Side-chain swaps in a nanobody against an ABM domain-containing protein

The target was an ABM domain-containing protein from Erythrobacteraceae.

Target sequence: MLIVLAEANLGEGALDAGRDAFPAMVEASRAEEGCLGYSYAVDILDASKFVIVEKWVDDAALAFHFQTPHMAKFQQALQGLDIEITELAKYQADDGSPLM

Starting nanobody, numbered sequentially and not by an antibody scheme: DVQLVESGGGLVQPGGSLRLSCAASGFKAKPLLMGWFRQAPGKEREFIGAISLVNGRTFYAVSEWGRFTISRDNSKNTLYLQMNSLRPEDTAVYYCAASLIGDIENAENANYWGQGTLVTVSS

Predicted starting complex, target first:
Amino acid sequence: MLIVLAEANLGEGALDAGRDAFPAMVEASRAEEGCLGYSYAVDILDASKFVIVEKWVDDAALAFHFQTPHMAKFQQALQGLDIEITELAKYQADDGSPLM
Amino acid sequence: DVQLVESGGGLVQPGGSLRLSCAASGFKAKPLLMGWFRQAPGKEREFIGAISLVNGRTFYAVSEWGRFTISRDNSKNTLYLQMNSLRPEDTAVYYCAASLIGDIENAENANYWGQGTLVTVSS
């Protein structure tokens, strides 16, 4: 499976300005057949820090995600938001093991 | 308003070199990727390459074999395309583009475009 980890800086008011776009993107992305997880979160110690965690079945699932109508709509919505992606990486991962 | 302004195009002889610039301003959301495309007369717009604004990594279309180099000057918010060993088939309008989310290789995913700068390679 693939894990995508990203971080972004949110400018003043950006979280509120994205109040419709962020949930819509998360909900639509979670509905994709190849999506194993999709979450946006704000860092509990830094309200300007967006943490993004995605899980995909494989590279084909991730490629499909970038071609969806909800991705195109989200890309348009981003134009009006004060947001800067500061970290973005993709990891190949197994299914995981219990911590103990 | 977002503006991407290309410059540095012009007439150059075969085998010559040219450096294109793209001055970027007005972003509210900072782009993830910036890159270059070209469009020769009668042809579709062709991806050349891009640079990640997050980690500085560059990547190029499969058809490019080391003649073109993309770089960025963060202090001036300027993207560059260095073109070496130019050939007549490199004659095209060259466009700067920006994508807020990845996958800039497909022109349809670019959020913003410059007006283009003409490069003519001729004797």
């Amino acid at each position: 499976m693939l894990i995508v980890l990203a971080e972004a800086n949110l400018g003043e008011g950006a979280l509120d300005a994205g109040r419709d776009a962020f949930p819509a993107m998360v909900e639509a992305s979670r509905a994709e057949e190849g999506c194993l997880g999709y979450s946006y979160a704000v860092d509990i110690l830094d309200a300007s820090k967006f943490v993004i965690v995605e899980k995909w079945v494989d590279d084909a699932a991730l490629a499909f995600h970038f071609q969806t109508p909800h991705m195109a709509k989200f890309q348009q919505a981003l134009q009006g938001l004060d947001i800067e992606i500061t970290e973005l990486a993709k990891y190949q991962a197994d299914d995981g093991s219990p911590l103990m | 308003d977002v503006q991407l302004v290309e410059s540095g195009g012009g007439l150059v002889q075969p085998g010559g070199s040219l450096r294109l610039s793209c001055a970027a301003s007005g972003f509210k959301a900072k782009p993830l990727l910036m890159g270059w495309f070209r469009q020769a007369p009668g042809k579709e717009r062709e991806f050349i390459g891009a640079i990640s604004l997050v980690n500085g990594r560059t990547f190029y279309a499969v058809s490019e074999w080391g003649r073109f180099t993309i770089s960025r000057d963060n202090s001036k918010n300027t993207l560059y395309l260095q073109m070496n060993s130019l050939r007549p088939e490199d004659t095209a309008v060259y466009y700067c583009a920006a994508s807020l989310i990845g996958d800039i290789e497909n022109a349809e995913n670019a959020n913003y475009w410059g007006q283009g700068t003409l490069v003519t390679v001729s004797s």

All structures and binding outcomes here were predicted by computation, not measured.

1. The swap Ile101Ser, in the binder's CDR3, was predicted to be very harmful. The isoleucine had rested against target Met71, Phe74, Gln75 and Leu78, and with serine the model found no reliable placement for the binder. A small hydroxyl-bearing side chain is probably a poor cover for such a largely hydrophobic patch. Ile101 stayed.

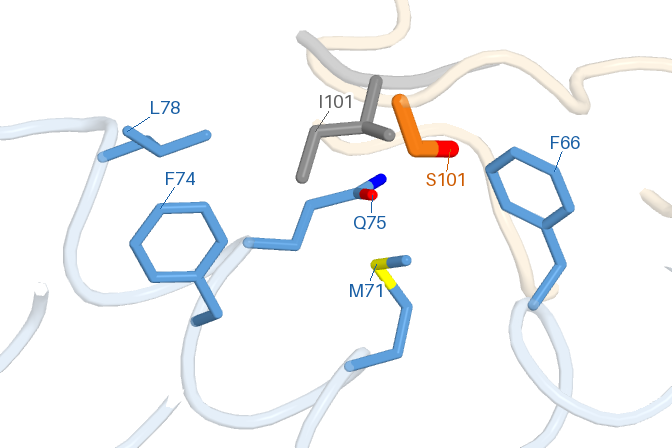
Ile101Ser laid onto the earlier pose, with the old side chain in gray, the new one in orange, and target Phe66, Met71, Phe74, Gln75 and Leu78 in blue. Dashes in these pictures mark polar contacts in a single prediction; the text goes by what most predictions agree on, which may be fewer bonds.

2. Leu32Ala, in CDR1, left the modelled interaction about as strong as before. Leucine had lain against Ile85 and Leu88 on a target strand, whereas alanine only grazed Ile85. Binder Ile101 picked up contact with target Ile85, perhaps compensating, while hydrogen bonds from binder Ser99 to target Gln75 and from binder Asn111 to that residue's backbone disappeared. The swap was not kept.

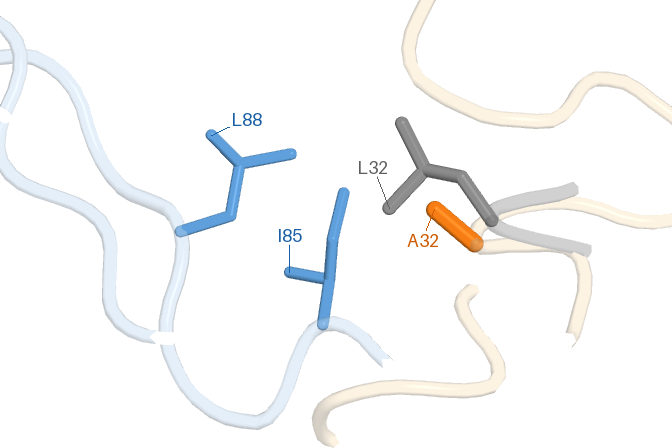
Leu32Ala beside target Ile85 and Leu88.

3. Ser52Gly, in CDR2, was neither favored nor disfavored by the calculation. Neither serine nor glycine made lasting contact with the target, so removing the side chain cost no direct interaction. The starting sequence remained the best design so far.

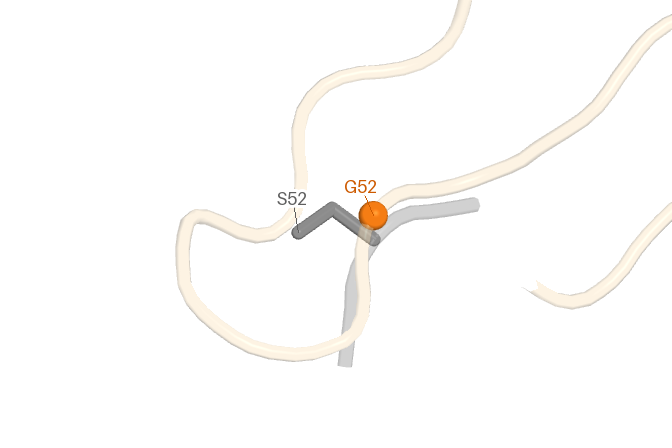
Ser52Gly, with no target residue near enough to draw.

4. Ser99Val, in CDR3, was predicted to be harmless but brought no gain. Valine has no hydroxyl, so the serine's hydrogen bond to target Gln75 vanished. Binder Asn111 also lost its bond to the Gln75 backbone, and binder Asp103 left target Phe66. Meanwhile binder Ile101 exchanged its packing against Gln75 for a backbone hydrogen bond, which may have offset the losses. Serine was retained.

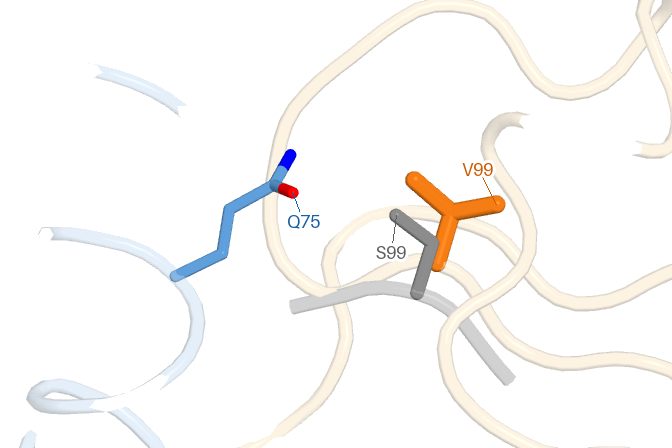
Ser99Val next to target Gln75.

5. With Asn111Asp, in CDR3, the modelled interaction got weaker. Asparagine had nestled against target Gln75 and hydrogen-bonded to both its backbone and its side chain; aspartate only brushed Gln75 and Gln79. Binder Leu32, Ser99 and Asp103 also lost their respective contacts with target Ile85, Gln75 and Phe66. Aspartate has nearly the same shape as asparagine but lacks the amide that can donate to a backbone carbonyl, a likely reason for the setback. The swap was dropped.

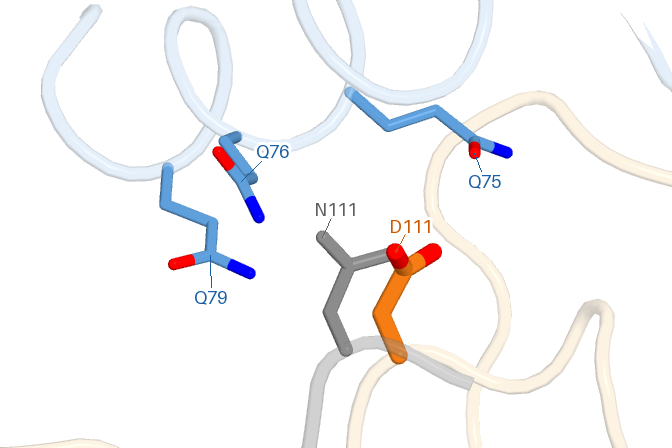
Asn111Asp with target Gln75, Gln76 and Gln79.

6. Gly102Tyr, in CDR3, was predicted to be helpful. Glycine had scarcely reached target Phe66, while tyrosine lay against both Phe66 on a helix and Leu88 on the strand. Binder Leu32 gave up target Leu88, Ile101 gave up target Leu78, and Ser99 lost its hydrogen bond to target Gln75. Covering hydrophobic surface with a broad ring plausibly outweighed these losses. This candidate became the best design so far.

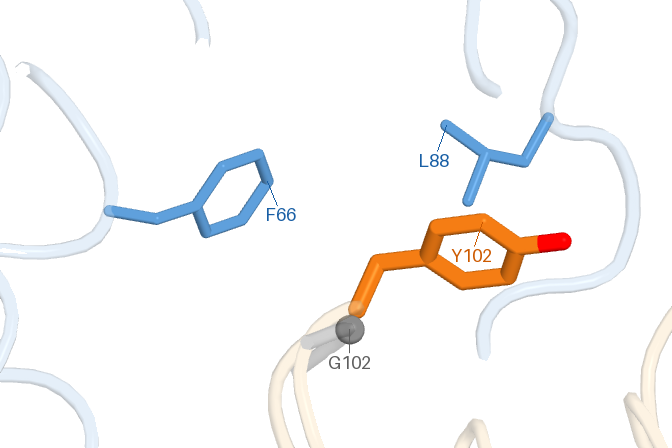
Gly102Tyr with target Phe66 and Leu88.

7. Ala29Phe, in CDR1, was level with the new best design so far by the score. The backbone hydrogen bond to target Leu81 persisted, and the ring added packing against target Leu78, Ile83 and Ile85. Its binder neighbours rearranged: Leu32 regained target Leu88, Ile101 regained Leu78, Leu100 shifted from Leu78 to Gln75, and Lys28 let go of Leu81 and Asp82. The extra bulk seemed to redistribute contacts without net benefit, and alanine stayed.

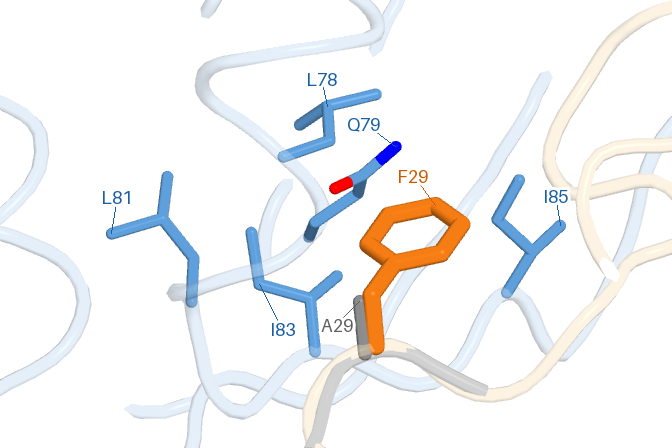
Ala29Phe among target Leu78, Gln79, Leu81, Ile83 and Ile85.

8. Asn55Val, in CDR2, was disfavored by the calculation. Old and new side chains alike only skimmed target Leu88, so the contacts did not explain the result. A beta-branched valine may suit this loop's backbone less well than asparagine, which was kept.

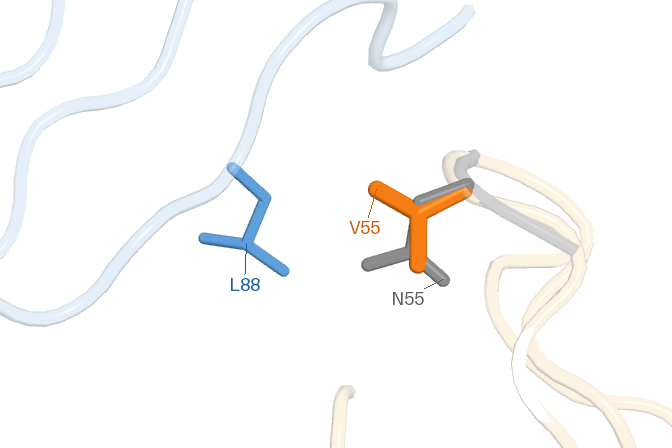
Asn55Val near target Leu88.

9. Lys28Tyr, in CDR1, made the nanobody far less likely to bind, by the model. Lysine had lain along target Gly80, Leu81 and Asp82, where a helix gives way to a loop, and the tyrosine candidate could not be positioned with confidence. A rigid, neutral ring may fit this turn less well than a flexible chain carrying positive charge near an aspartate. Lys28 remained.

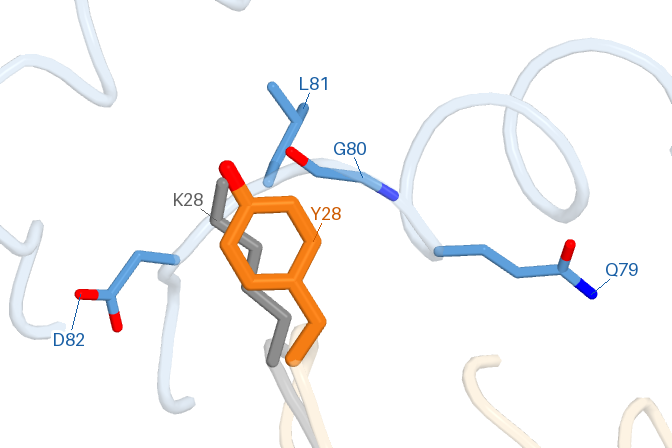
Lys28Tyr laid onto the earlier pose, with target Gln79, Gly80, Leu81 and Asp82.

10. Ile104Val, in CDR3, was superior by the score. Neither residue touched the target consistently, and the only contact change was that binder Tyr102 no longer rested on target Phe66, which did not account for the gain. Trimming a methyl group may have altered how the loop settled. Val104 was carried forward along with Tyr102.

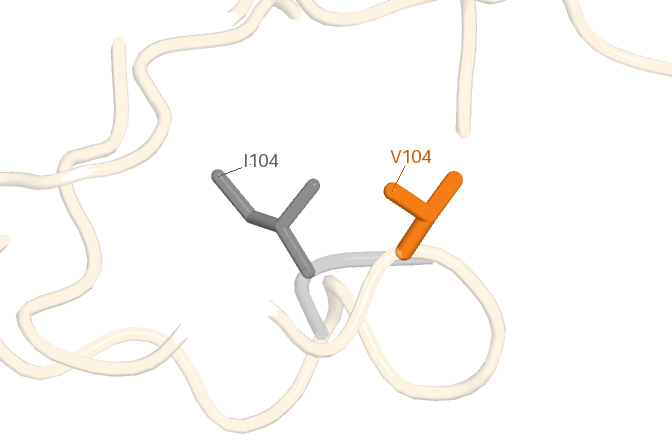
Ile104Val, with the old binder laid onto the new pose and no target residue close enough to show.

11. Ile101Thr was strongly disfavored by the calculation. In the best design so far, this CDR3 isoleucine pressed against target Met71 and Gln75; with threonine, no dependable arrangement of the complex emerged. Threonine preserves the beta branch but is shorter and polar. Together with the serine result, this suggested a need for hydrophobic bulk that branching alone could not meet. The swap was discarded.

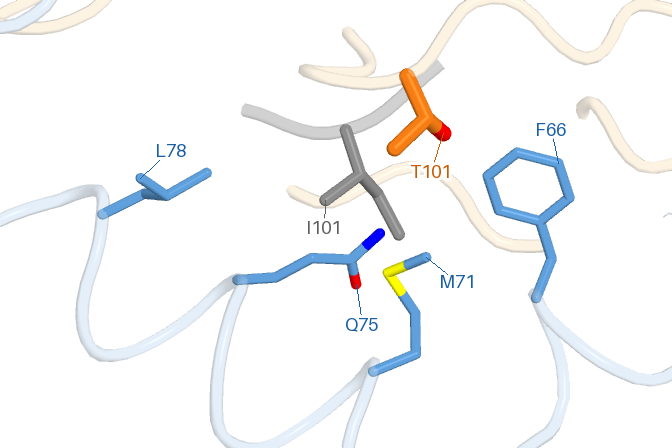
Ile101Thr with target Phe66, Met71, Gln75 and Leu78.

12. With Tyr102Val, the modelled interaction got much weaker. Tyrosine had reached Leu88 on the target strand, whereas valine sat against the helical Met71 and Gln75 and made a backbone hydrogen bond to Gln75. Binder Leu32 moved from target Ile85 to Leu88, Ser99 regained its bond to target Gln75, Ile101 met target Phe74, and Asp103 left target Phe66. The new contacts apparently could not replace the ring's reach to the strand, and tyrosine stayed.

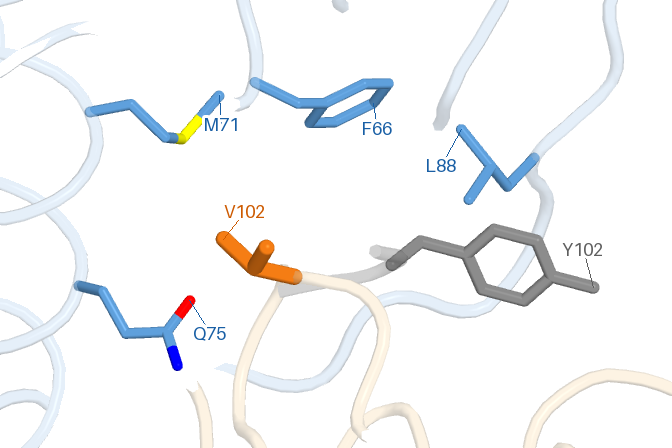
Tyr102Val with target Phe66, Met71, Gln75 and Leu88.

13. Lys28Arg was inferior by the score. Arginine lay against target Gly80, Leu81 and Asp82 just as lysine had, so the contacts offered no explanation. Since both residues are positive, charge alone seemed insufficient here, and the broad guanidinium group may fit the turn less comfortably than a slim amine. Lysine was kept.

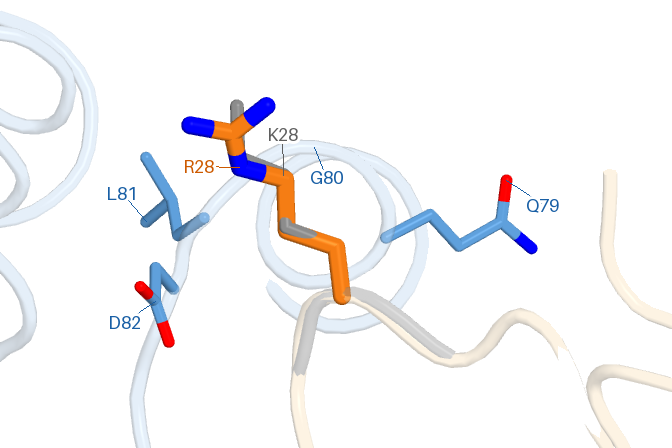
Lys28Arg alongside target Gln79, Gly80, Leu81 and Asp82.

14. Asn111Gly was predicted to be very harmful. Removing the side chain erased its packing and hydrogen bonds with target Gln75, leaving only a glancing touch. Glycine may also have loosened CDR3. As with aspartate, the result pointed to the asparagine amide as an anchor on the target helix, and the swap was rejected.

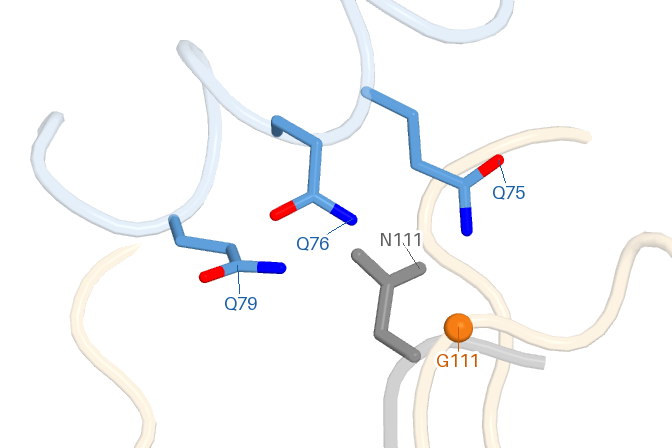
Asn111Gly near target Gln75, Gln76 and Gln79.

15. Tyr102Gly, a return to the starting residue with Val104 now present, left the candidate much less likely to bind, by the model. The tyrosine's contact with target Leu88 gave way to faint touches on Phe66 and Gln75. Binder Leu32 took up Leu88 again, but evidently was no substitute. The ring thus appeared valuable with either residue at binder position 104, and it stayed.

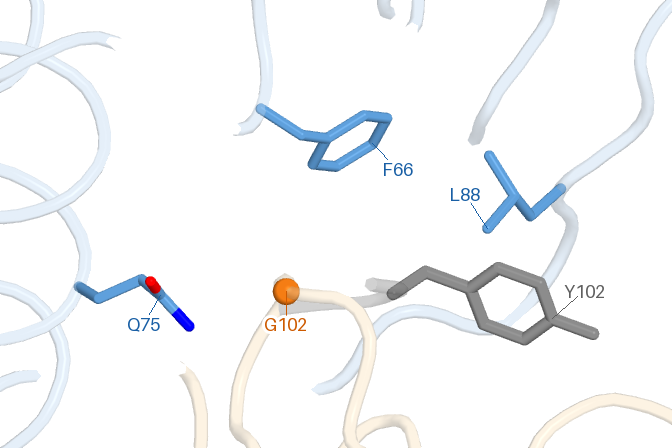
Tyr102Gly with target Phe66, Gln75 and Leu88.

16. Leu32Ala, this time alongside Tyr102 and Val104, was again predicted to be harmless, with no advantage. Leucine's packing against target Ile85 dwindled to a light touch, while binder Ser99 recovered its hydrogen bond to target Gln75. A tie in both backgrounds suggested that this leucine contributed little despite lying at the interface. The best design so far was unchanged.

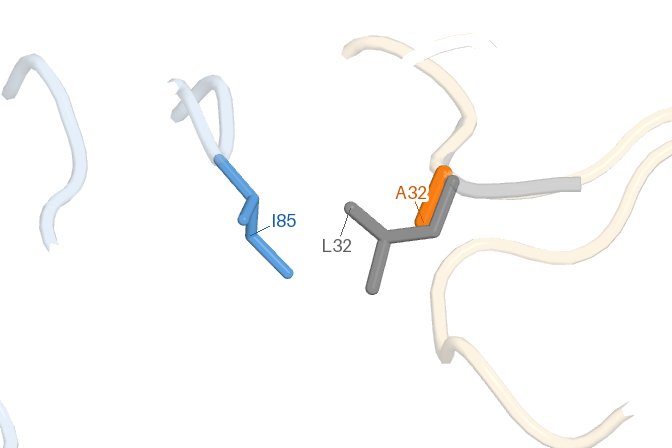
Leu32Ala next to target Ile85.

17. Tyr112Leu, in CDR3, was far inferior by the score. Tyrosine had leaned on Gln79 of the target helix, and the leucine candidate yielded no trustworthy model of the complex. A flat aromatic face can lie against a glutamine in a way that a branched aliphatic group may not reproduce, although the ring could also have been supporting the binder's own loop. Tyr112 was retained.

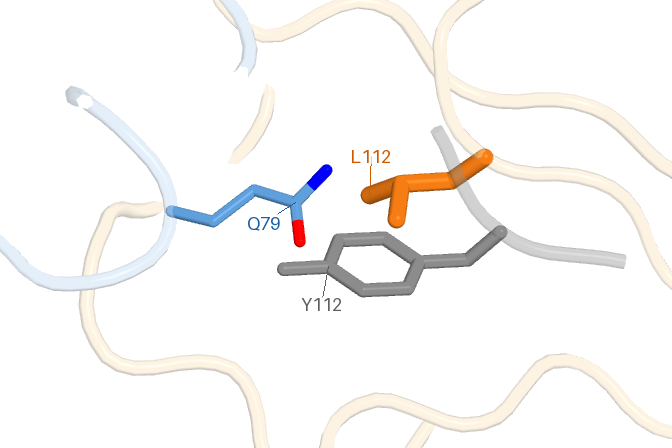
Tyr112Leu beside target Gln79.

18. Ser52Gly, now made in the presence of Tyr102 and Val104, was favored by the calculation. This CDR2 position still had no lasting contact with the target, but binder Ser99 regained its hydrogen bond to target Gln75. That bond had come and gone in candidates that tied, so it was a doubtful explanation, and an indirect effect of glycine's backbone freedom was possible. The same swap had been neutral in the starting design, suggesting that its value depended on the surrounding sequence. It was kept.

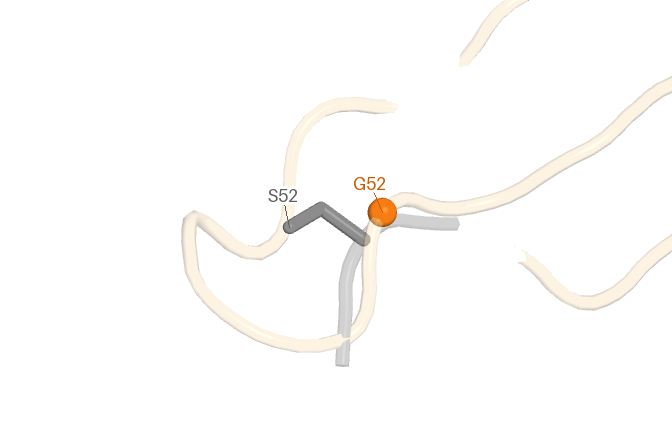
Ser52Gly, with no target residue within drawing distance.

The best design overall carried Ser52Gly + Gly102Tyr + Ile104Val. By the model it was far more likely to bind than the starting nanobody, and its interface was predicted with confidence.

Final sequence: DVQLVESGGGLVQPGGSLRLSCAASGFKAKPLLMGWFRQAPGKEREFIGAIGLVNGRTFYAVSEWGRFTISRDNSKNTLYLQMNSLRPEDTAVYYCAASLIYDVENAENANYWGQGTLVTVSS

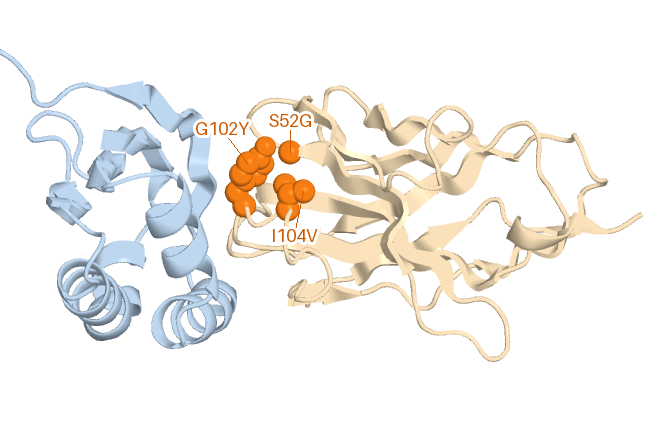
The whole final complex, with the target in pale blue, the binder in pale orange, and the side chains that differ from the start as orange spheres.

Against this target, the predictions favored a binder whose CDR3 gripped the helical surface around Gln75 and reached across to the strand. That meant a sizeable hydrophobic side chain at binder 101 against target Met71 and Gln75, an asparagine amide at 111 hydrogen-bonding to target Gln75 and Gln79, and tyrosine rings at 112 on target Gln79 and at 102 on target Leu88. In CDR1, lysine was preferred at 28, along target Gly80 to Asp82. Backbone hydrogen bonds from binder Ala29 and Lys30 to target Leu81 and Ile83 extended the interface, as did the contacts of binder Val54, Leu100, Asp103 and Asn109, though their importance was not tested directly.

The calculations argued against small polar residues at binder 101, valine or glycine at 102, aspartate or glycine at 111, leucine at 112, tyrosine or arginine at 28, and valine at 55. They tolerated phenylalanine at 29, alanine at 32 and valine at 99 without rewarding them. Away from direct contact, they favored valine at 104 and, once Tyr102 and Val104 were in place, glycine at 52.